This notebook follows a nanobody docked on a bacterial Mov34/MPN/PAD-1 family protein, and asks which side chains suit the site. The chemical problem is a mixed surface: a helix offers oily and aromatic side chains next to positively charged ones, while nearby strands and loops add more aromatics, a proline and some polar groups. A binder here has to bury grease without leaving charges unanswered. Both the structures and the outcomes below were computed from predicted models of the interface; none was measured.

Target sequence: MISIPKKIIEKIAEHAKRDYPIEACGYLTGKDGVVSDIIKMTNTDKSNEHFSFDPNEQFQAVKYARSRGESLIAVYHSHPETPARMSKEDIRLANDVNMKYIIYSVKDDDIKCFSIDKDKNVSEVKIAPV

Starting nanobody: QVQLQESGGGLVQAGGSLRLSCAASAADVSDYDMGWYRQAPGKERAAAAAALYGGFTIAADSVKGRFTISRDNAKNTVYLQMNSLKPEDTAVYYCAAEDYDSDGFKYWGQGTQVTVSS

Here is the predicted structure of the unmutated complex.
């Protein structure tokens, strides 16, 4: 389970709609499964089907989380035209078993959270809006 | 105080693989952020991959899916596994380290040359 403030869920959706049809992406910072802030990131692929981060932005995101006594606990991206589920490419690139993977579907106005184990098995994680 | 020594560079044909090692000494780096940077001829030094304290990893777009960074804290060593090498990967590769709280990488190795021939 991951606890996400309703205002942060709204900011994910706003970011996704603003950048449509390009995939929006970013990080959520927090502690002990409780999200406290959002870090909107640049999608360097500028693509409607995949995303990538600039390493300097990733490093600054980590430093921001640390300055709050927190860590990056989730990565999010949007699917402009497909459901909120992890694609084969999303799974292939998901290498951090401690990370939660959040997908917002612009098409379906739907948000889901997933975890992945070391064997690439995907499980849905409950979002608790707070 | 932290000293970093890279090894594993050399000449390799395109499509080949290399594994770079960065051995740290004079201090334990298990709680440091560790990174691999590269500098191609005539280019600025740029991040290739990083393994941050707490298990978070970063990879530049140009190497994503081909390079994997890992660390072995028992050996005080960080590795860069480089697969599917391209001529564009030709560069001097530098290991870098910073304390968890610092504002940038402060400790650098002398670099190891990687040359990828077509």
């Amino acid at each position: 389970m991951i606890s996400i403030p309703k205002k942060i869920i709204e900011k994910i959706a706003e970011h996704a709609k603003r950048d449509y049809p390009i995939e929006a992406c970013g990080y959520l910072t927090g502690k002990d499964g409780v999200v406290s802030d959002i870090i909107k990131m640049t999608n360097t692929d500028k693509s409607n089907e995949h995303f990538s981060f600039d390493p300097n932005e990733q490093f600054q995101a980590v430093k921001y989380a640390r300055s709050r006594g927190e860590s990056l606990i989730a990565v999010y991206h949007s699917h402009p035209e497909t459901p909120a589920r992890m694609s084969k490419e999303d799974i292939r690139l998901a290498n951090d078993v401690n990370m939660k993977y959040i997908i917002y579907s612009v098409k379906d106005d739907d948000i889901k959270c997933f975890s992945i184990d070391k064997d690439k098995n995907v499980s849905e994680v409950k979002i608790a809006p707070v | 105080q932290v000293q970093l020594q890279e090894s594993g560079g050399g000449l390799v044909q395109a499509g080949g693989s290399l594994r770079l090692s960065c051995a740290a000494s004079a201090a334990d780096v298990s709680d440091y952020d560790m990174g691999w940077y590269r500098q191609a001829p005539g280019k600025e030094r740029a991040a290739a991959a990083a393994a941050l304290y707490g298990g978070f990893t970063i990879a530049a777009d140009s190497v994503k899916g081909r390079f994997t960074i890992s660390r072995d804290n028992a050996k005080n060593t960080v590795y860069l596994q480089m697969n599917s090498l391209k001529p564009e990967d030709t560069a001097v590769y530098y290991c870098a380290a910073e304390d968890y709280d610092s504002d940038g990488f402060k400790y650098w190795g002398q670099g190891t040359q990687v040359t990828v021939s077509s």

Residues are numbered sequentially along each chain, not by an antibody scheme. In the starting model, the binder's CDR2 supplied most of the oily contact. Leu52 lay against the target's Phe59 and Val62, Ile58 against Pro55, Gln58 and Phe59, and Phe56 against Tyr27, Val62, Leu72 and Met99. Acids faced the target's basic residues: Asp33 in CDR1 formed a salt bridge with Arg66, and Glu98 in CDR3 formed one with Lys63. Tyr100, also in CDR3, rested on Arg66.

The first variant was Ile58→Ser, in CDR2. It was predicted to bind more weakly than the template, which stayed as it was. Ile58 had been in contact with the target's Pro55, Gln58 and Phe59; the serine variant could not be placed with confidence, so its own contacts are unknown. A likely reason is polarity, since serine's hydroxyl is a poor match for proline and phenylalanine.

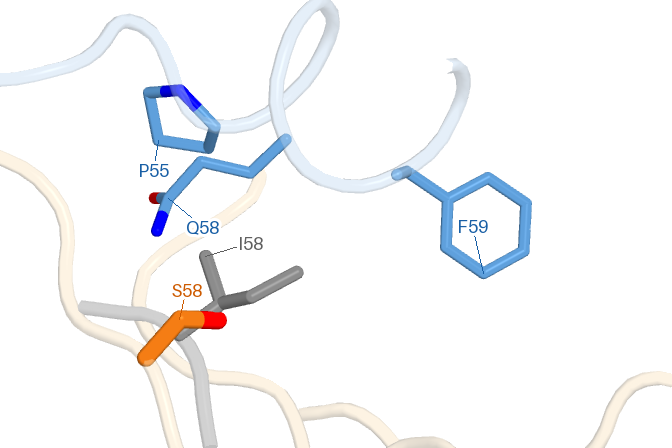
Ile58→Ser, with the old side chain in gray, the new one in orange and the target's Pro55, Gln58 and Phe59 in blue, the variant laid onto the earlier design's pose. Here and below, any dashes link polar atoms that lie close in one sampled model; the description keeps to bonds found in a majority of the models.

Next came Ser102→Ile, in CDR3. This variant scored below the template and was not kept. Ser102 had held the target's Lys63 through a backbone hydrogen bond, which a new side chain does not directly remove. The model of the variant was too uncertain to show whether that bond survived. Isoleucine is bulkier and oilier than serine, and perhaps sat poorly beside a charged lysine.

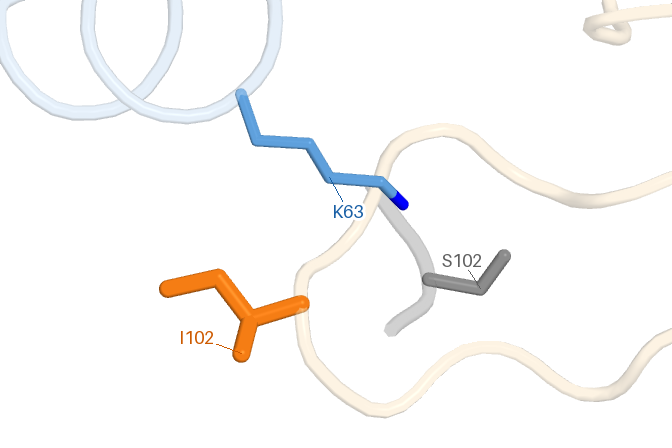
Ser102→Ile beside the target's Lys63, the variant laid onto the earlier design's pose.

The following variant was Ala59→Tyr, at the far end of CDR2. It was predicted to be helpful, and tyrosine entered the template. The contacts do not explain why: Ala59 had only grazed the target's Pro55 and Gln58, and Tyr59 only grazed Pro55. The larger aromatic side chain made no substantial new contact in the model.

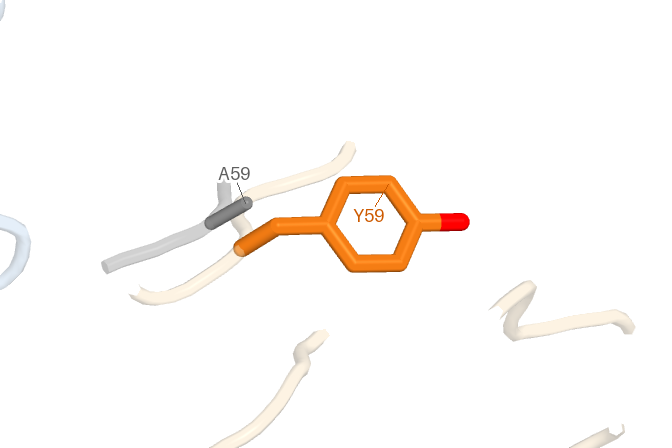
Ala59→Tyr, with no target residue close enough to be drawn.

With Tyr59 in place, the next change was Asp33→Tyr, in CDR1. The variant was expected to be a much weaker binder, and Asp33 was retained. In this template the aspartate formed salt bridges with both Lys63 and Arg66 of the target. Tyrosine is neutral, so it could not replace that charge pairing, which probably accounts for much of the loss. The variant's pose was not reliable enough to say what Tyr33 touched instead.

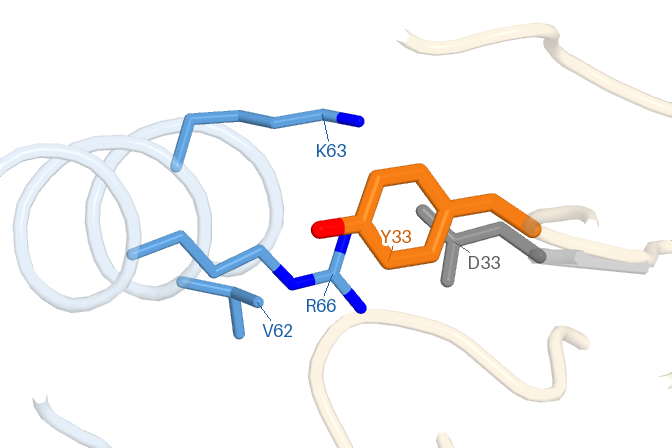
Asp33→Tyr near the target's Val62, Lys63 and Arg66, the variant laid onto the earlier design's pose.

Three CDR2 changes were then made together: Leu52→Pro + Tyr53→Val + Ile58→Ala. The variant was predicted to bind more tightly, and all three were carried forward. The binder shifted on the target. Pro52 kept contact with Phe59 and Val62 and added Gln58; Val53 kept the backbone hydrogen bond to Arg66 that Tyr53 had made. Ala58 gave up Phe59 but held Pro55 and Gln58 and gained Phe53. Around them, the binder's Ala47 and Ala50 came to rest on Pro55, while Phe56 lost its contacts with Tyr27, Val62 and Leu72 and gained a backbone hydrogen bond to Tyr27. Small, nonpolar side chains may have allowed the closer fit around Pro55, but the gain belongs to the trio and cannot be divided among its members.

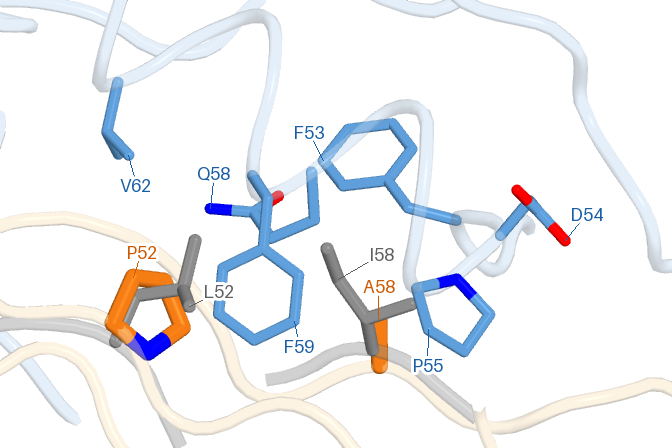
Ile58→Ala and Leu52→Pro with the target's Phe53, Asp54, Pro55, Gln58, Phe59 and Val62, the old binder laid onto the new pose.

Another triple followed, Met34→Leu + Phe56→Val + Tyr100→Gln, covering all three CDRs. It scored far below the template, and none of its changes was kept. Position 34 only brushed the target's Phe59 before and after. Gln100 still lay on Arg66 and even added a hydrogen bond to it. The clearest loss was at position 56: in the shifted pose, phenylalanine had touched the target's Phe51, Phe53, Val75 and Tyr101, whereas valine reached only Phe53. Both kept backbone hydrogen bonds to Tyr27 and Gln58. Losing an aromatic side chain from an aromatic pocket is a plausible cause, though the three changes were never separated.

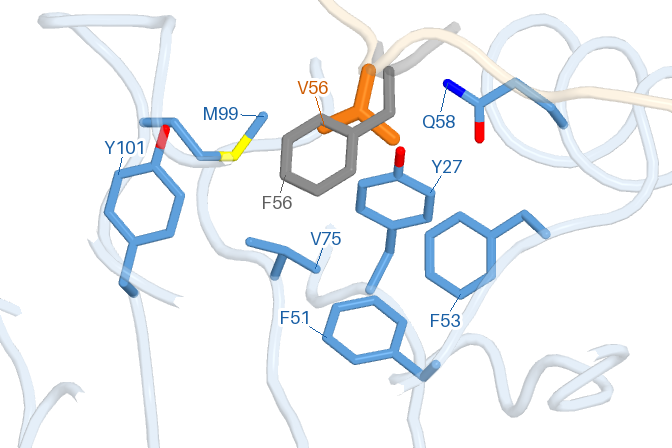
Phe56→Val among the target's Tyr27, Phe51, Phe53, Gln58, Val75, Met99 and Tyr101.

Position 59 was then revisited with Tyr59→Arg. This was predicted to be very harmful, and tyrosine stayed. The direct contacts hardly differed, since both side chains only skimmed the target's Phe53, Asp54 and Pro55. Elsewhere, the binder's Lys106 came close to Lys63, a like charge, and Glu98 lost its packing against that same lysine. These shifts are unfavorable, but they seem too small to explain so large a drop.

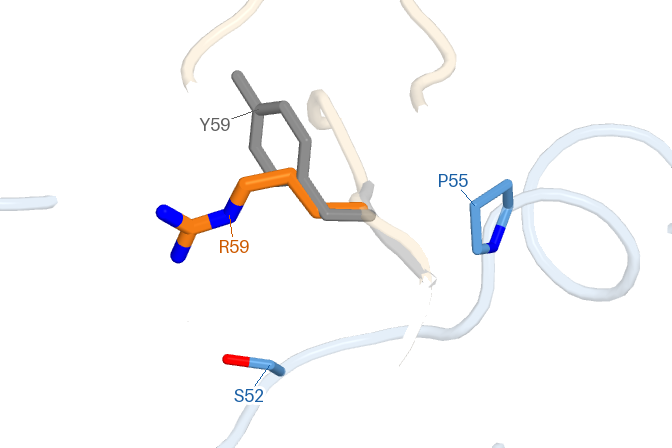
Tyr59→Arg near the target's Ser52 and Pro55.

The next variant was Asp33→Arg. It was expected to be a far weaker binder than the template, so the aspartate remained. Asp33 now rested on the target's Phe59 and formed a salt bridge with Arg66. Arginine reversed the charge and would face Arg66 with a like one, so repulsion is the simplest explanation. No trustworthy pose was available to show where Arg33 went.

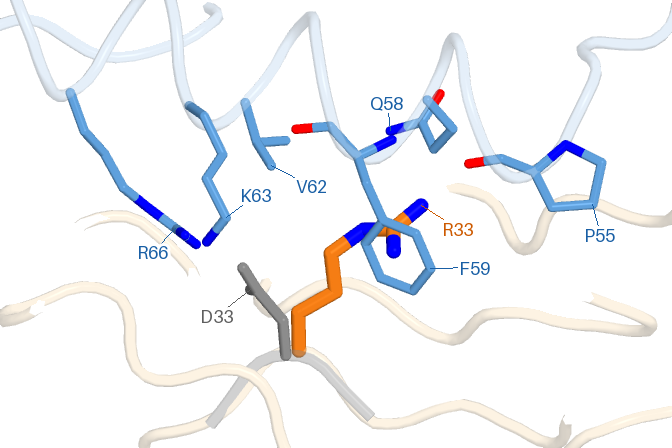
Asp33→Arg with the target's Pro55, Gln58, Phe59, Val62, Lys63 and Arg66, the variant laid onto the earlier design's pose.

Ala50→Ser, in CDR2, was a much smaller change in size. Even so, it was predicted to weaken binding greatly, and alanine was kept. Ala50 had nestled against the target's Pro55 and Phe59. Serine is only slightly larger but polar, and a hydroxyl facing those two nonpolar residues may be the problem. The variant's placement was uncertain, so this remains an inference.

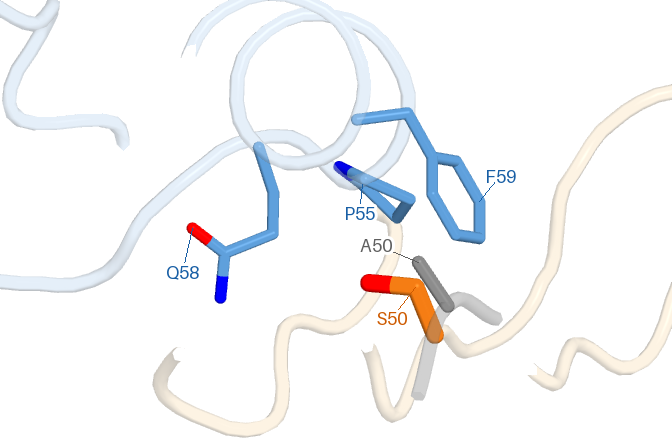
Ala50→Ser with the target's Pro55, Gln58 and Phe59.

Then came Asp33→Trp + Gly55→Val + Gly104→Gln. Together they scored far below the template, which went on unchanged. Asp33 had its salt bridge with Arg66 to lose. Gly55 in CDR2 had sat lightly beside the target's Tyr27, Gln58, Val62 and Leu72, and Gly104 in CDR3 had just reached Lys63. Loss of the negative charge at position 33 probably contributed, but the two glycine replacements added bulk as well, and the model gave no dependable contacts for separating their effects.

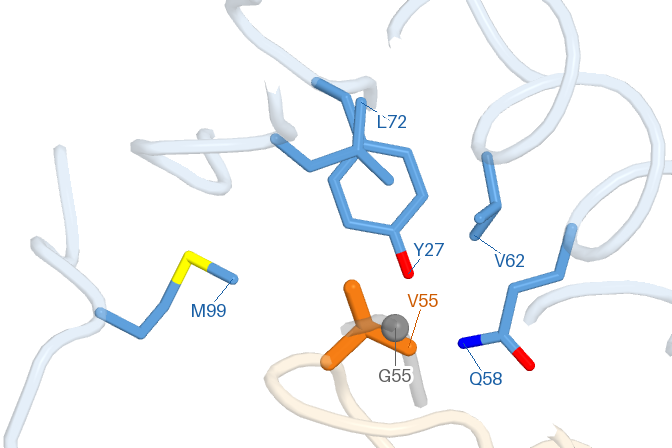
Gly55→Val near the target's Tyr27, Gln58, Val62, Leu72 and Met99.

The next set was Asp33→Gly + Pro52→Arg + Val53→Phe. It was predicted to be strongly harmful, and none of it was adopted. Before the changes, Asp33 paired with Arg66, Pro52 lay on the target's Gln58, Phe59 and Val62, and Val53 bonded to Arg66 through its backbone. The set removed a negative charge and added a positive one, a poor exchange near the target's basic residues. That is a reasonable suspicion rather than a demonstrated cause, because the variant's pose was unclear and the changes came together.

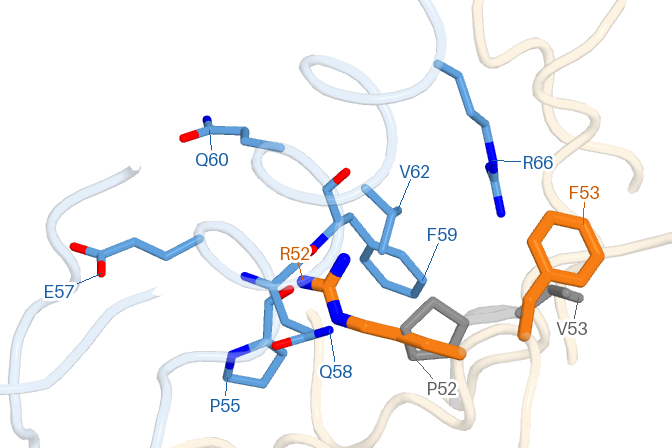
Val53→Phe and Pro52→Arg with the target's Pro55, Glu57, Gln58, Phe59, Gln60, Val62 and Arg66, the variant laid onto the earlier design's pose.

Tyr100→Val, in CDR3, was tested alone. It was expected to be a stronger binder, and valine joined the template. Val100 still rested on the target's Arg66, as Tyr100 had, so a smaller nonpolar side chain was enough to keep that contact. The remaining changes looked like losses: Phe56 gave up its backbone hydrogen bond to Gln58, and Glu98 its packing against Lys63. The contacts therefore do not account for the gain.

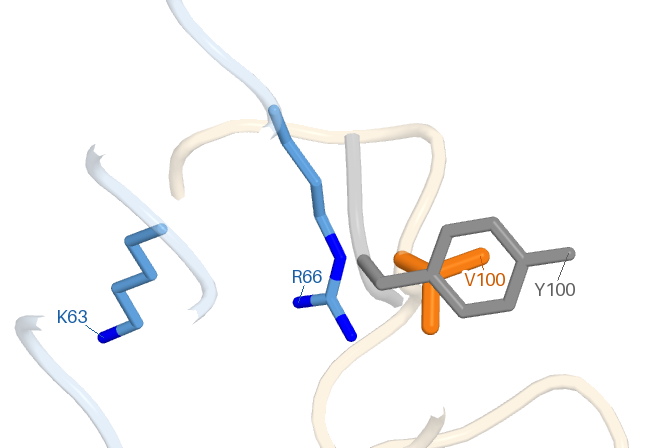
Tyr100→Val with the target's Lys63 and Arg66.

With Val100 in place, the next variant combined Asp33→Phe + Ala50→Phe + Glu98→Tyr. It was predicted to bind far more weakly, and the template was left alone. Asp33 and Glu98 had each formed a salt bridge, with Arg66 and Lys63 respectively, while Ala50 had fitted against Pro55 and Phe59. Removing two negative charges opposite two positive ones probably hurt. A bulky phenylalanine at position 50 may have added to the trouble, but the changes cannot be told apart.

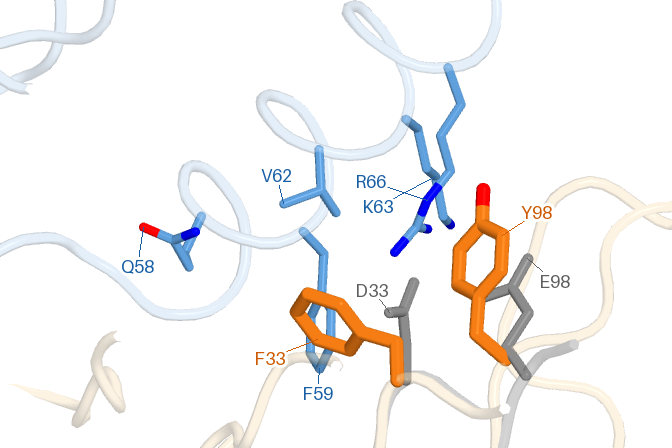
Asp33→Phe and Glu98→Tyr with the target's Gln58, Phe59, Val62, Lys63 and Arg66, the variant laid onto the earlier design's pose.

Val53→Glu came next, in CDR2. Its score fell far below the template's, and valine stayed. The backbone hydrogen bond to the target's Arg66 persisted, and Phe56 regained its backbone bond to Gln58. The glutamate's charge might have been expected to suit Arg66, yet the model showed no salt bridge between them. Nothing in the contacts explains the size of the loss.

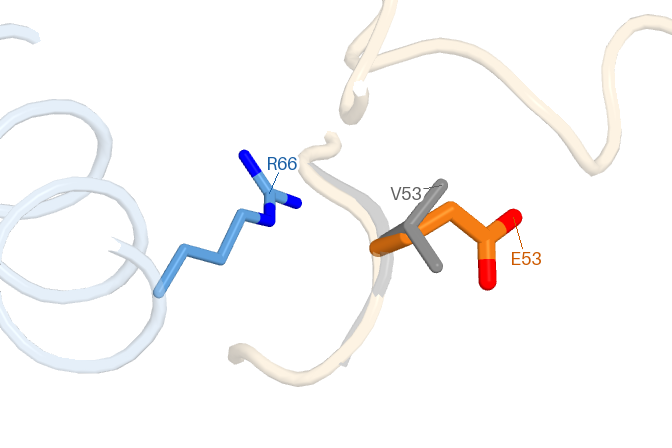
Val53→Glu beside the target's Arg66.

Tyr59→Asp put a negative charge at the end of CDR2. The variant was expected to be a weaker binder, and tyrosine was retained. Both side chains only grazed the target's Phe53 and Pro55. Around them the contacts were rearranged: Ala60 reached Pro55 and Lys64 reached Thr44, but Ala47 lost Pro55, and Pro52 and Ala58 both lost Gln58. With gains and losses so mixed, the cause stays open.

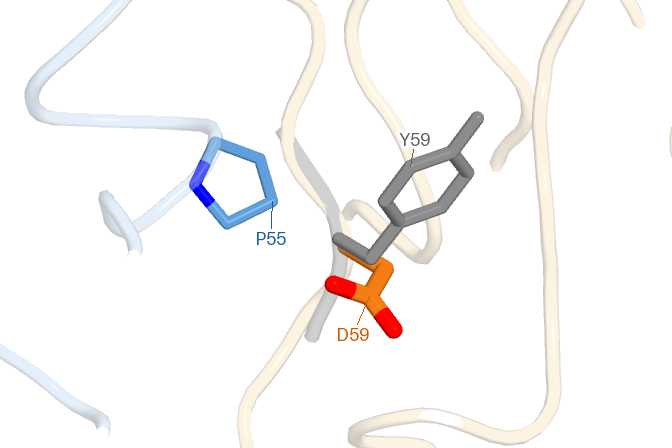
Tyr59→Asp near the target's Pro55.

Gly35→Arg, at the end of CDR1, was predicted to be severely harmful and was not adopted. Gly35 had sat close to the target's Phe59 with no side chain of its own. Arginine brought both length and charge to that spot, and crowding is a likely reason for the loss. The variant had no pose firm enough to confirm it.

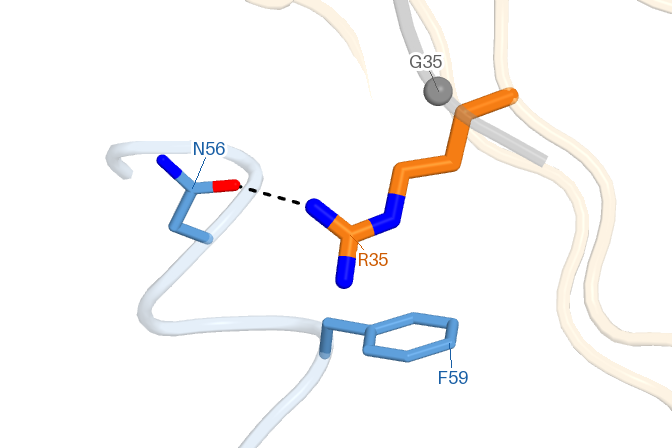
Gly35→Arg near the target's Asn56 and Phe59.

Asp33→Ser was another single change in CDR1. It was predicted to weaken binding by a wide margin, and the aspartate was kept. Serine is small and polar but uncharged, so it could not maintain the salt bridge with the target's Arg66. That fits the idea that charge matters here, although the contacts of Ser33 could not be read with confidence.

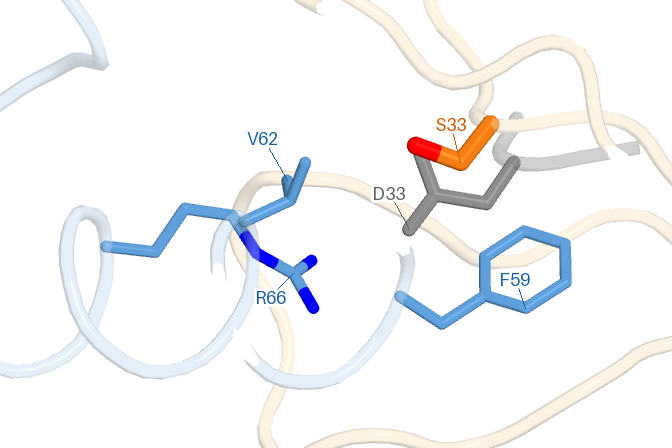
Asp33→Ser with the target's Phe59, Val62 and Arg66.

The best design was therefore the template carrying Leu52→Pro, Tyr53→Val, Ile58→Ala, Ala59→Tyr and Tyr100→Val. It scored far above the starting nanobody, with moderate confidence in its modelled interface.

Final nanobody: QVQLQESGGGLVQAGGSLRLSCAASAADVSDYDMGWYRQAPGKERAAAAAAPVGGFTAYADSVKGRFTISRDNAKNTVYLQMNSLKPEDTAVYYCAAEDVDSDGFKYWGQGTQVTVSS

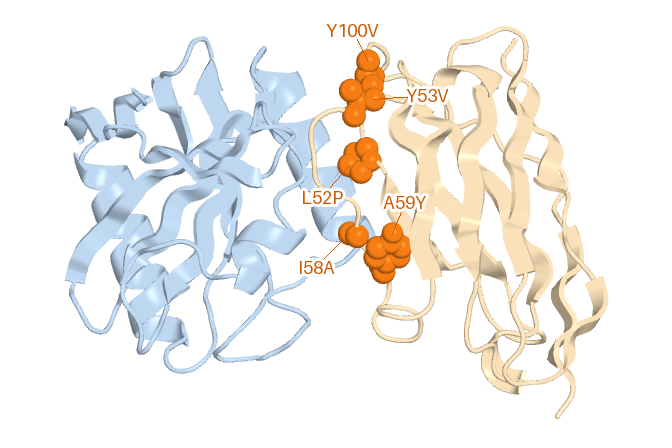
The whole final complex, with the target in pale blue, the binder in pale orange and the side chains that differ from the start shown as orange spheres.

What the predictions favor at this site is a small, nonpolar CDR2 surface flanked by negative charge. Position 33 gives the firmest lesson: aspartate, opposite the target's Arg66, was preferred over tyrosine, arginine and serine in single changes, and every combination that removed it also fared far worse. Glu98 plays a similar part opposite Lys63, but its replacement was tested only alongside others.

Against Pro55 and Phe59, position 50 favors alanine; serine did badly alone, and phenylalanine did badly in a set. Position 58 tolerated alanine within a successful trio but not serine alone, which suggests that staying nonpolar matters more there than size. Proline at 52 and valine at 53 came from that same trio, so their separate worth is unknown, though glutamate at 53 was clearly disfavored. Phe56 is best left aromatic among Phe51, Phe53, Val75, Met99 and Tyr101, with the caution that its loss was never tested alone.

Position 100 favors valine over tyrosine against Arg66, and position 59 favors tyrosine over alanine, arginine or aspartate, for reasons the contacts do not show. The changes to avoid are a lost or reversed charge at 33, polar groups against Pro55 and Phe59, and a long charged side chain at Gly35.